Q: How does a binder grip a mostly helical surface where aromatic and aliphatic side chains lie among charged ones? It has to cover the greasy parts without leaving a buried charge unpaired. Here the target is the Klebsiella pneumoniae lipase secretion chaperone, possibly just one domain of it, and the binder is a nanobody.

The target sequence: MRTALVGAEATQRLETLDIQRNAWQQRVTGYLNQRDEVLHSNMSDNAKKQAIQQLRQQQISSSQEQLRLRTFETVHDQGGELP

The starting nanobody: QVQLVESGGGLVQAGGSLRLSCAASGNISENVLVGWYRQTPGSQRELVATINARGLDRAGNTNYVDSVKGRFTISGDNAKNTVYLQMSSLKPEDTAVYYCNLLDFEGPPVDDGAYWGQGTQVTVSS

Predicted complex (target, then binder):
């Protein structure tokens, strides 16, 4: 029985959640920066769409994460503040 | 956890107006966006508008998808813990179930429908 470790386990969970949040935040920010580079390039509109789709697939594997990502894109493109 | 409940939907003729409400059971964290989304049968849920929770009454903290700009206005009332979607110049294409939800940077979202409310039906007749 590991009753002596209850506090240490809770502390480790909080640290793990902080690390995961920072990595996710860095990945989304990196994606948005790379997307900005594509959008400001001289590529055709069709080529831009294809390049951005490839970036999304590299960064995000789940289809339901796409709705969250599109929300962030909309806010970012309008100069809004992300959380 | 804050619970969100959508209301205000209904049947309206094209060109009409409706105001949807997204009522929170408690204070909304300042570190989130509140978003309105909509879904038709057989399609994926899509974003409509967002407002940053830091200043629900502040101008400039709202965002809209192109298809609703100039017709829809998202706003908030801190005293009521409520976010609104004022819809004007409604078109049959706006017919959908409308949902509100919170969005932040904390981890990937759980991609389960259980994190969405029942929504409120908006039906725009031609």
């Amino acid at each position: 029985m590991r009753t002596a470790l209850v506090g240490a386990e809770a502390t480790q969970r909080l640290e793990t959640l902080d690390i995961q949040r920072n990595a996710w935040q860095q990945r989304v920010t990196g994606y948005l920066n790379q997307r900005d580079e594509v959008l400001h390039s001289n590529m055709s509109d069709n080529a831009k769409k294809q390049a951005i789709q490839q970036l999304r697939q590299q960064q995000i594997s789940s289809s339901q994460e796409q709705l969250r990502l599109r929300t962030f894109e909309t806010v970012h493109d309008q100069g809004g503040e992300l959380p | 956890q804050v619970q969100l409940v959508e209301s205000g939907g209904g049947l309206v003729q094209a060109g009409g107006s409706l105001r949807l409400s997204c009522a929170a059971s408690g204070n909304i964290s300042e570190n989130v966006l509140v978003g309105w989304y909509r879904q038709t049968p057989g399609s994926q849920r899509e974003l409509v508008a967002t407002i940053n929770a830091r200043g629900l009454d502040r101008a400039g903290n709202t965002n809209y998808v192109d298809s609703v700009k100039g017709r829809f206005t998202i706003s908030g009332d801190n005293a009521k813990n409520t976010v609104y979607l004022q819809m004007s110049s409604l078109k049959p294409e706006d017919t959908a179930v409308y949902y509100c939800n919170l969005l932040d940077f904390e981890g990937p979202p759980v991609d389960d429908g259980a994190y969405w409310g029942q929504g409120t039906q908006v039906t725009v007749s031609s």

A: All the structures and binding outcomes here are computed, and none is measured. At the start, the nanobody's framework lies against target Leu67, Thr71, Thr74, Val75 and Gln78. CDR1 meets target Phe72 and Pro83, CDR2 reaches Glu81, and CDR3 covers the area around Trp24, Arg68 and Phe72. Each trial is compared with the parent, the best design so far.

Q: Does P108A, in CDR3, damage the interface?

A: Yes, predicted binding suffers badly. Binder Pro108 only grazes target Trp24, Glu65 and Arg68, yet with alanine the nanobody has no reliable placement. Such light contacts don't explain the loss, though proline's ring may hold the loop in shape.

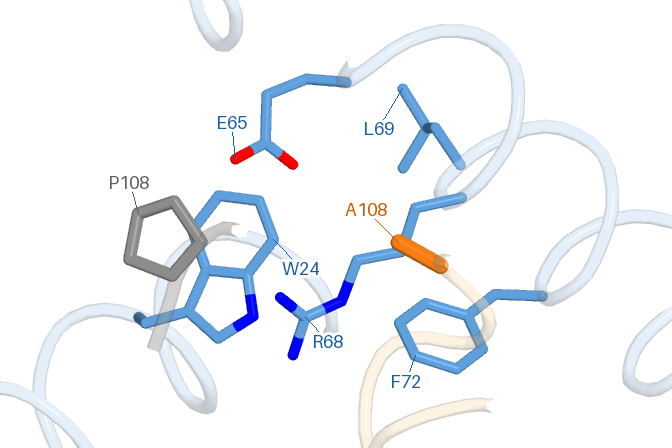
P108A overlaid on the parent's pose, with the old side chain gray, the new one orange, and target residues including Trp24, Glu65 and Arg68 blue. The close-ups each come from a single predicted structure, whose polar contacts are dashed; the discussion ignores those that don't recur across predictions.

Q: What's the verdict on V32E, N52D and P108D together?

A: Unfavourable, with far weaker predicted binding and no dependable pose. In the parent, Val32 in CDR1 brushes target Pro83, and Asn52 in CDR2 hydrogen-bonds to the backbone of target Glu81. Aspartate might be repelled by that glutamate, but Pro108 is also lost again, so the blame can't be assigned.

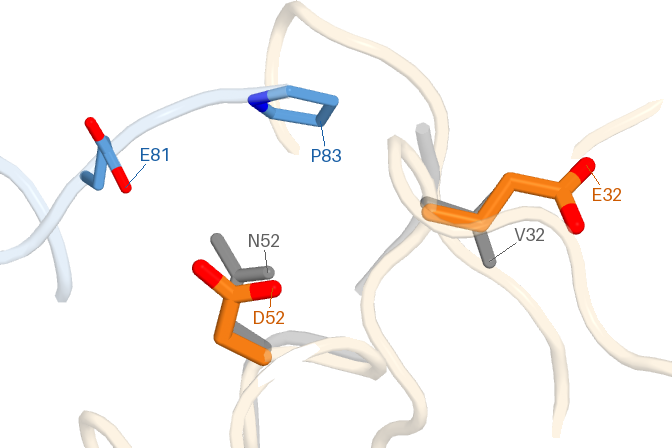
N52D and V32E overlaid on the parent's pose, near target Glu81 and Pro83.

Q: How do you rate L103K with G107N?

A: Very harmful, the prediction says, and no convincing complex forms. In the parent's CDR3, Leu103 rests against target Arg68, Thr71 and Phe72, while the Gly107 backbone hydrogen-bonds to that arginine. Lysine would bring like charges together, and asparagine may resist a turn that glycine allows. Either could matter.

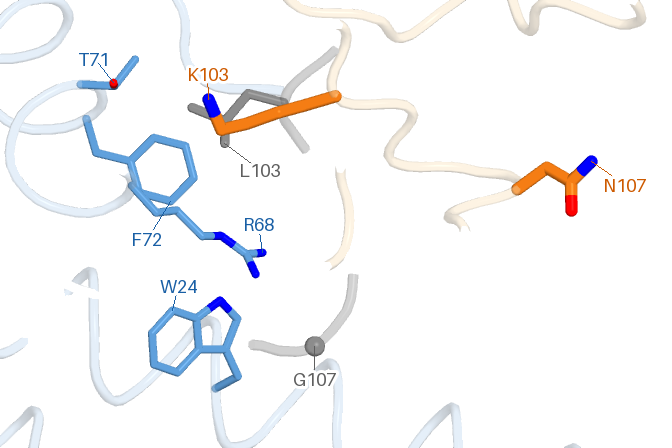
L103K and G107N overlaid on the parent's pose, with target Trp24, Arg68, Thr71 and Phe72.

Q: Can you tell me whether G55N hurts binding?

A: No, binding is expected to hold. Neither residue at this CDR2 position keeps in contact with the target, and the parent stays.

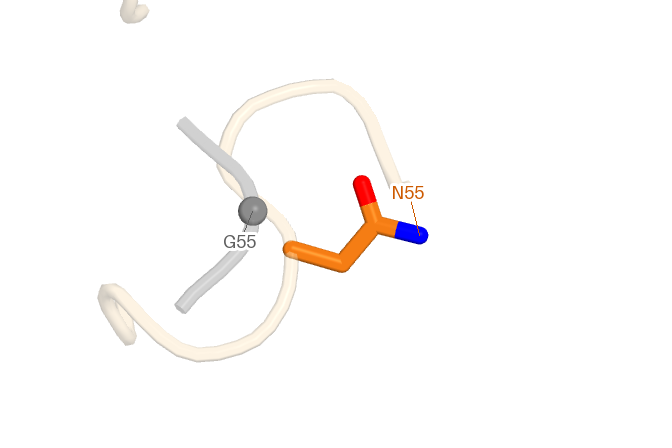
G55N, with no target residue near enough to draw.

Q: What's the call on N52H, V110D and A114D?

A: Favourable: predicted binding improves, and this becomes the parent. Binder His52 lies against target Glu81, replacing asparagine's hydrogen bond to its backbone. In CDR3, position 110 stays clear of the target, and Phe105 loses touch with target Leu82. Where Ala114 has no partner, Asp114 hydrogen-bonds to target Gln64 and forms a salt bridge with Arg68. That charge pairing is a plausible source of the gain, but the trial doesn't isolate it.

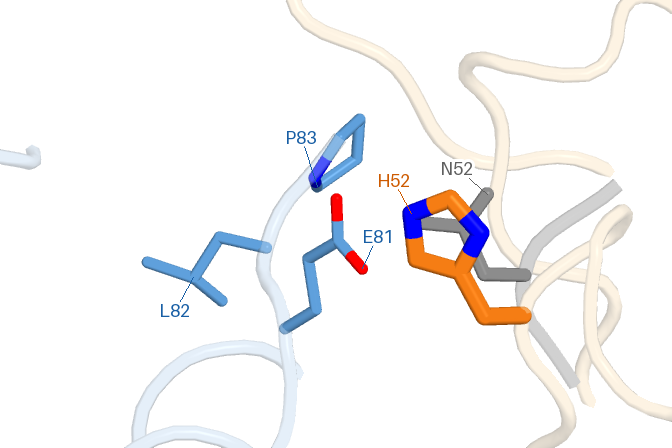
N52H beside target Glu81, Leu82 and Pro83.

Q: Rate D104I as a swap.

A: Harmful, by prediction. In this parent, Asp104 in CDR3 only skims target Trp24, Phe72 and Pro83, and isoleucine just skims Arg68 and Phe72. Binder Phe105 regains target Leu82, while binder Arg45 loses target Leu67. These shifts don't clearly explain the decline.

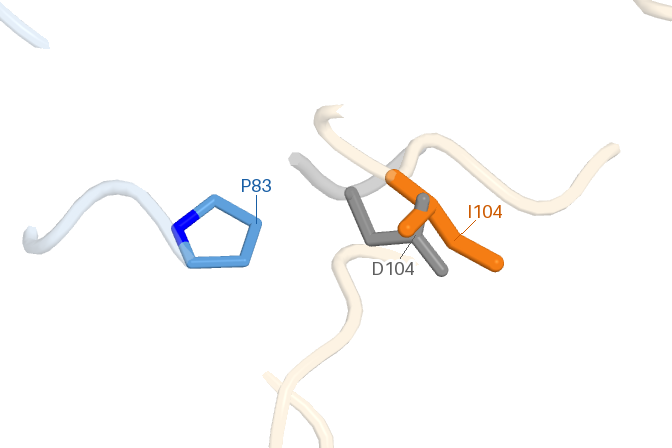
D104I near target Pro83.

Q: Do L33Y and H52N weaken the interface?

A: Yes, modelled binding falls sharply, with no trustworthy pose. The parent's Leu33, in CDR1, sits against target Pro83, and its His52 against target Glu81. Since the starting design accommodates Asn52, suspicion falls on the tyrosine, which may be too bulky.

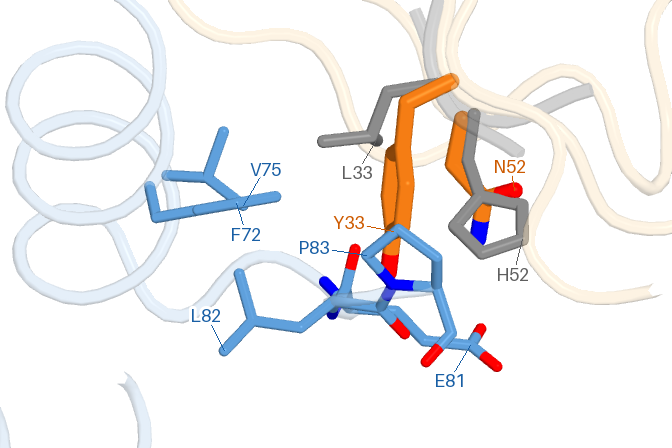
L33Y and H52N overlaid on the parent's pose, near target Phe72, Glu81 and Pro83.

Q: What's the verdict on F105N with G113D?

A: Favourable: computed binding improves, and both CDR3 swaps carry forward. Binder Phe105 leans on target Gln25, Val28, Phe72 and Pro83. Asn105 keeps the last two, hydrogen-bonds to target Trp24 and the Pro83 backbone, and bonds through its own backbone to Gln25. A small amide seems to suit the polar groups in this greasy-looking patch.

Elsewhere, binder Asp104 and Glu106 gain salt bridges to target Arg68 and Arg21 respectively, and the Gly107 backbone bonds to Arg68, though binder Arg45 and Leu103 lose some packing. Asp113 has no lasting contact, but an indirect contribution remains possible.

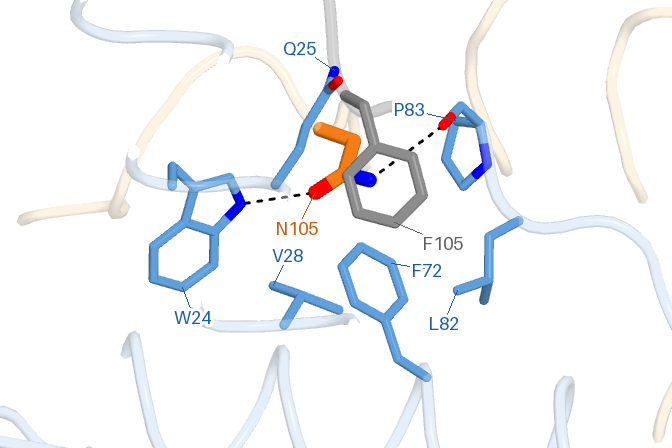
F105N among target Trp24, Gln25, Val28, Phe72 and Pro83.

Q: How would you rate P109Q with D111T?

A: Neutral, as predicted here, so the parent stays. Binder Pro109 nestles against target Trp24, Gln64, Glu65 and Arg68, whereas glutamine only brushes the last two. Thr111 loses aspartate's faint contacts with target Ser63 and Gln64. New contacts may compensate, including hydrogen bonds from binder His52 to the target Leu82 backbone and from the binder Pro108 backbone to target Arg68.

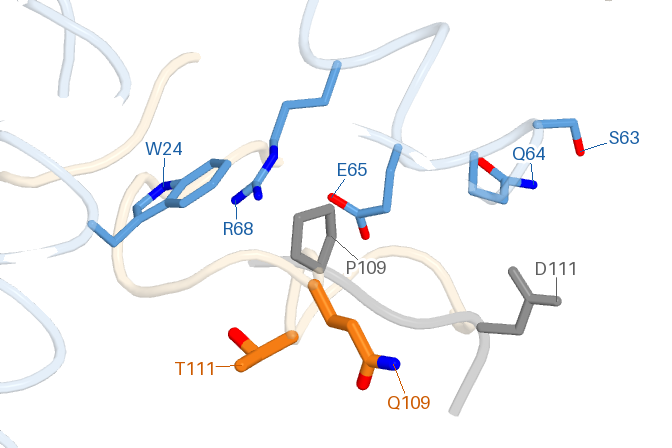
P109Q and D111T with target Trp24, Ser63, Gln64, Glu65 and Arg68.

Q: Would L103I, G107S and P108K damage binding?

A: Yes, it is predicted to suffer greatly. Binder Ile103 keeps leucine's contacts and adds target Phe72. However, Ser107 loses the backbone bond to target Arg68, and Lys108 gives up proline's packing on target Trp24 and Glu65. The salt bridges from binder Asp104 and Arg54 also go, although binder Arg58 gains one with target Glu81. A reshaped CDR3 could be responsible, but no single swap is isolated.

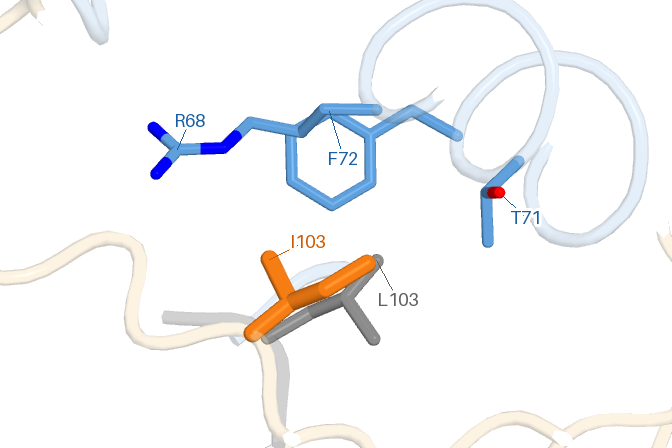
L103I beside target Arg68, Thr71 and Phe72.

Q: And the verdict on D57N?

A: Neutral. Predicted binding is about the same, and the swap isn't kept. This CDR2 position has no steady target partner, with or without its charge.

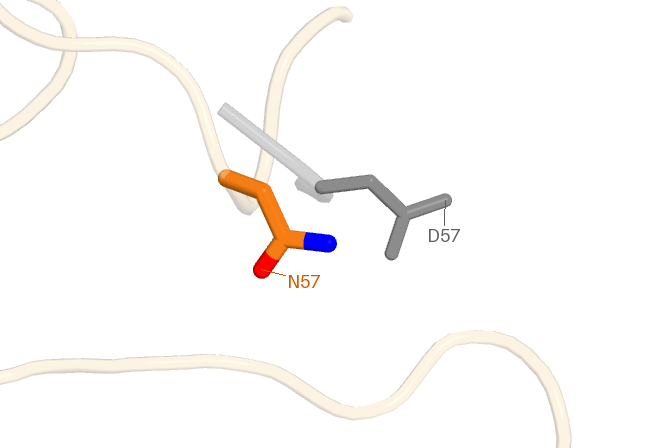
D57N, with no target residue within drawing range.

Q: Rate H52E, R54K and D110I together.

A: Most likely neutral for modelled binding, so the parent stands. Binder Glu52 only grazes target Glu81, Lys54 loses arginine's salt bridge to it, and position 110 still just brushes target Gln64. Binder Gly107 loses its bond to target Arg68, while binder Asp111 picks up target Ser62. The CDR2 contacts with Glu81 appear dispensable in this combination.

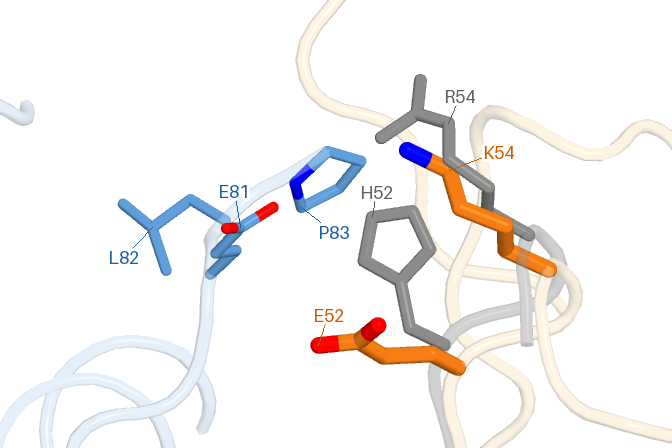
H52E and R54K near target Glu81, Leu82 and Pro83.

Q: Does D104V harm the interface?

A: Yes, binding is expected to weaken. Binder Asp104 now holds target Arg68 by both a salt bridge and a backbone hydrogen bond. Valine makes neither, and the bridge from binder Glu106 to target Arg21 goes too. Binder Leu103 regains target Phe72, apparently too little to offset those losses.

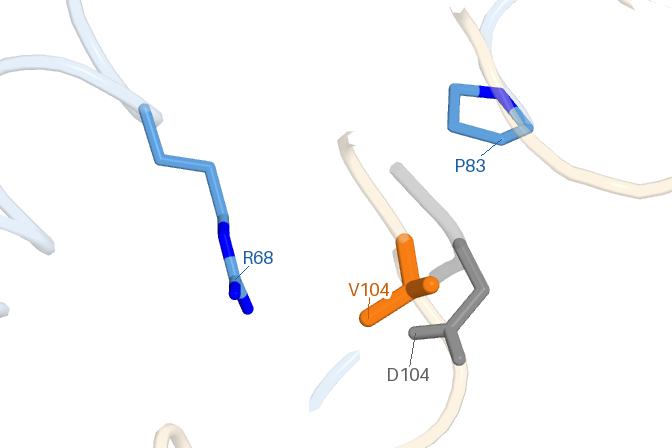
D104V with target Arg68 and Pro83.

Q: What's the call on L103V with D114E?

A: Unfavourable, with far weaker predicted binding and no settled pose. The parent's Leu103 touches target Arg68 and Thr71, and its Asp114 pairs with that same arginine. One side chain shortens as the other lengthens, and this trial alone can't separate their effects.

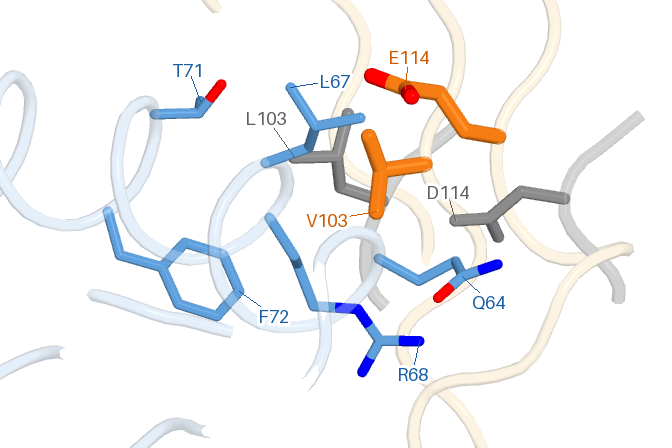
L103V and D114E with target Gln64, Leu67, Arg68, Thr71 and Phe72.

Q: How do L33R and P108E rate?

A: Very harmful, by prediction, leaving no credible placement. Binder Leu33 covers target Phe72 and Pro83, a nonpolar spot that probably suits arginine poorly. Binder Pro108 lies on target Trp24 and Glu65, where glutamate could loosen the loop and meet a like charge. Either or both may be responsible.

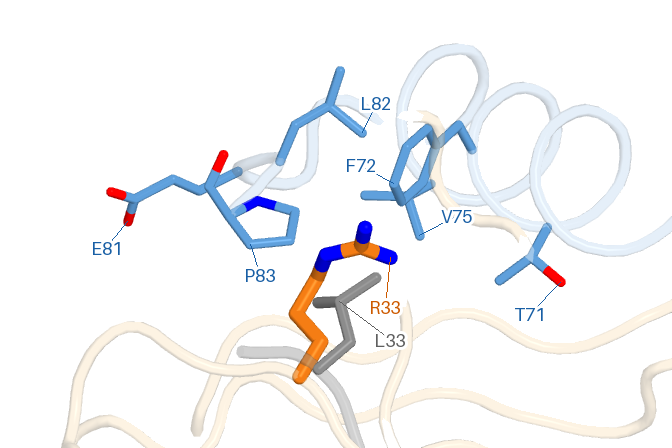
L33R overlaid on the parent's pose, near target Phe72, Val75 and Pro83.

Q: Is D112P damaging?

A: No, computed binding holds, and the parent is unchanged. Neither residue engages the target steadily, and this part of CDR3 seems to tolerate proline's stiffness.

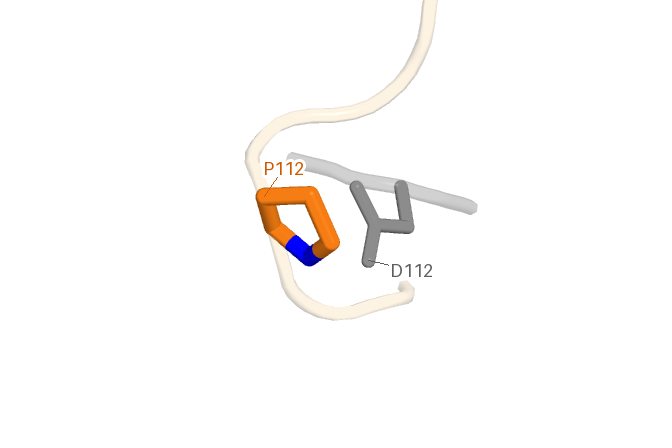
D112P, with no target residue close enough to show.

Q: What's the verdict on L103V alone?

A: Favourable: predicted binding improves, and the swap is kept. Leucine contacts target Arg68 and Thr71, whereas valine contacts Arg68 and Phe72. Its compact branched shape may fit better here. This also suggests that the earlier loss with L103V and D114E comes from the longer glutamate, alone or in combination with valine.

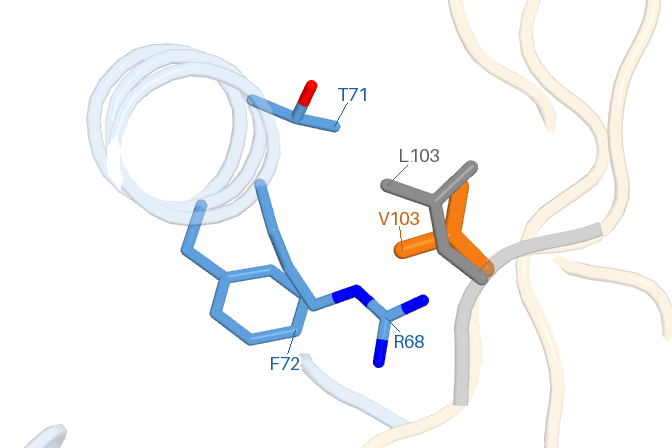
L103V beside target Arg68, Thr71 and Phe72.

Q: Which design comes out best overall?

A: The one carrying N52H, L103V, F105N, V110D, G113D and A114D. It is predicted to bind far better than the start, with a confidently modelled interface.

Its sequence: QVQLVESGGGLVQAGGSLRLSCAASGNISENVLVGWYRQTPGSQRELVATIHARGLDRAGNTNYVDSVKGRFTISGDNAKNTVYLQMSSLKPEDTAVYYCNLVDNEGPPDDDDDYWGQGTQVTVSS

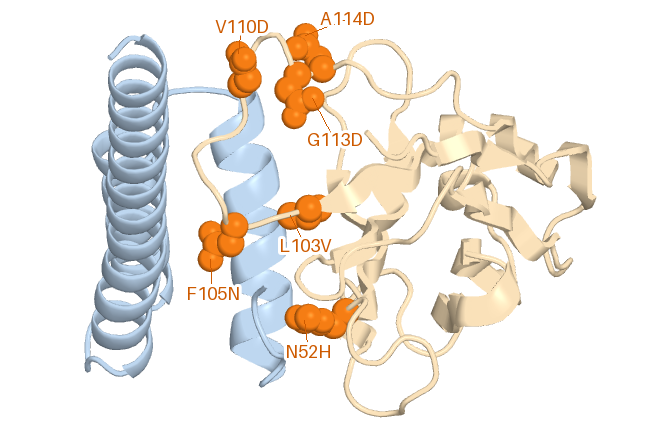
The whole final complex, with the target pale blue, the binder pale orange, and side chains that differ from the start as orange spheres.

Q: So what does this target want from a binder?

A: The predictions favour a CDR3 built around target Arg68, with compact, nonpolar Val103 against it and acidic Asp104 paired to it. They also favour designs with Asn105 hydrogen-bonding around target Trp24 and Pro83, and with Asp114, although both arrive alongside other swaps and the Asp114 salt bridge isn't among the final contacts. Binder Pro108 and Pro109 cover target Trp24 and Glu65, while binder Leu33 covers target Phe72 and Pro83. Framework residues Tyr37, Leu47, Asn63, Tyr64 and Trp116 line the target helix from Leu67 to Gln78, though no trial tests them.

The predictions disfavour replacing binder Pro108 or making position 104 hydrophobic. On the weaker evidence of combined swaps, they also argue against bulk or charge at 33, lysine at 103, losing Gly107 and glutamate at 114. Binder positions 55, 57 and 112, which have no steady target contact, take their swaps with little predicted effect.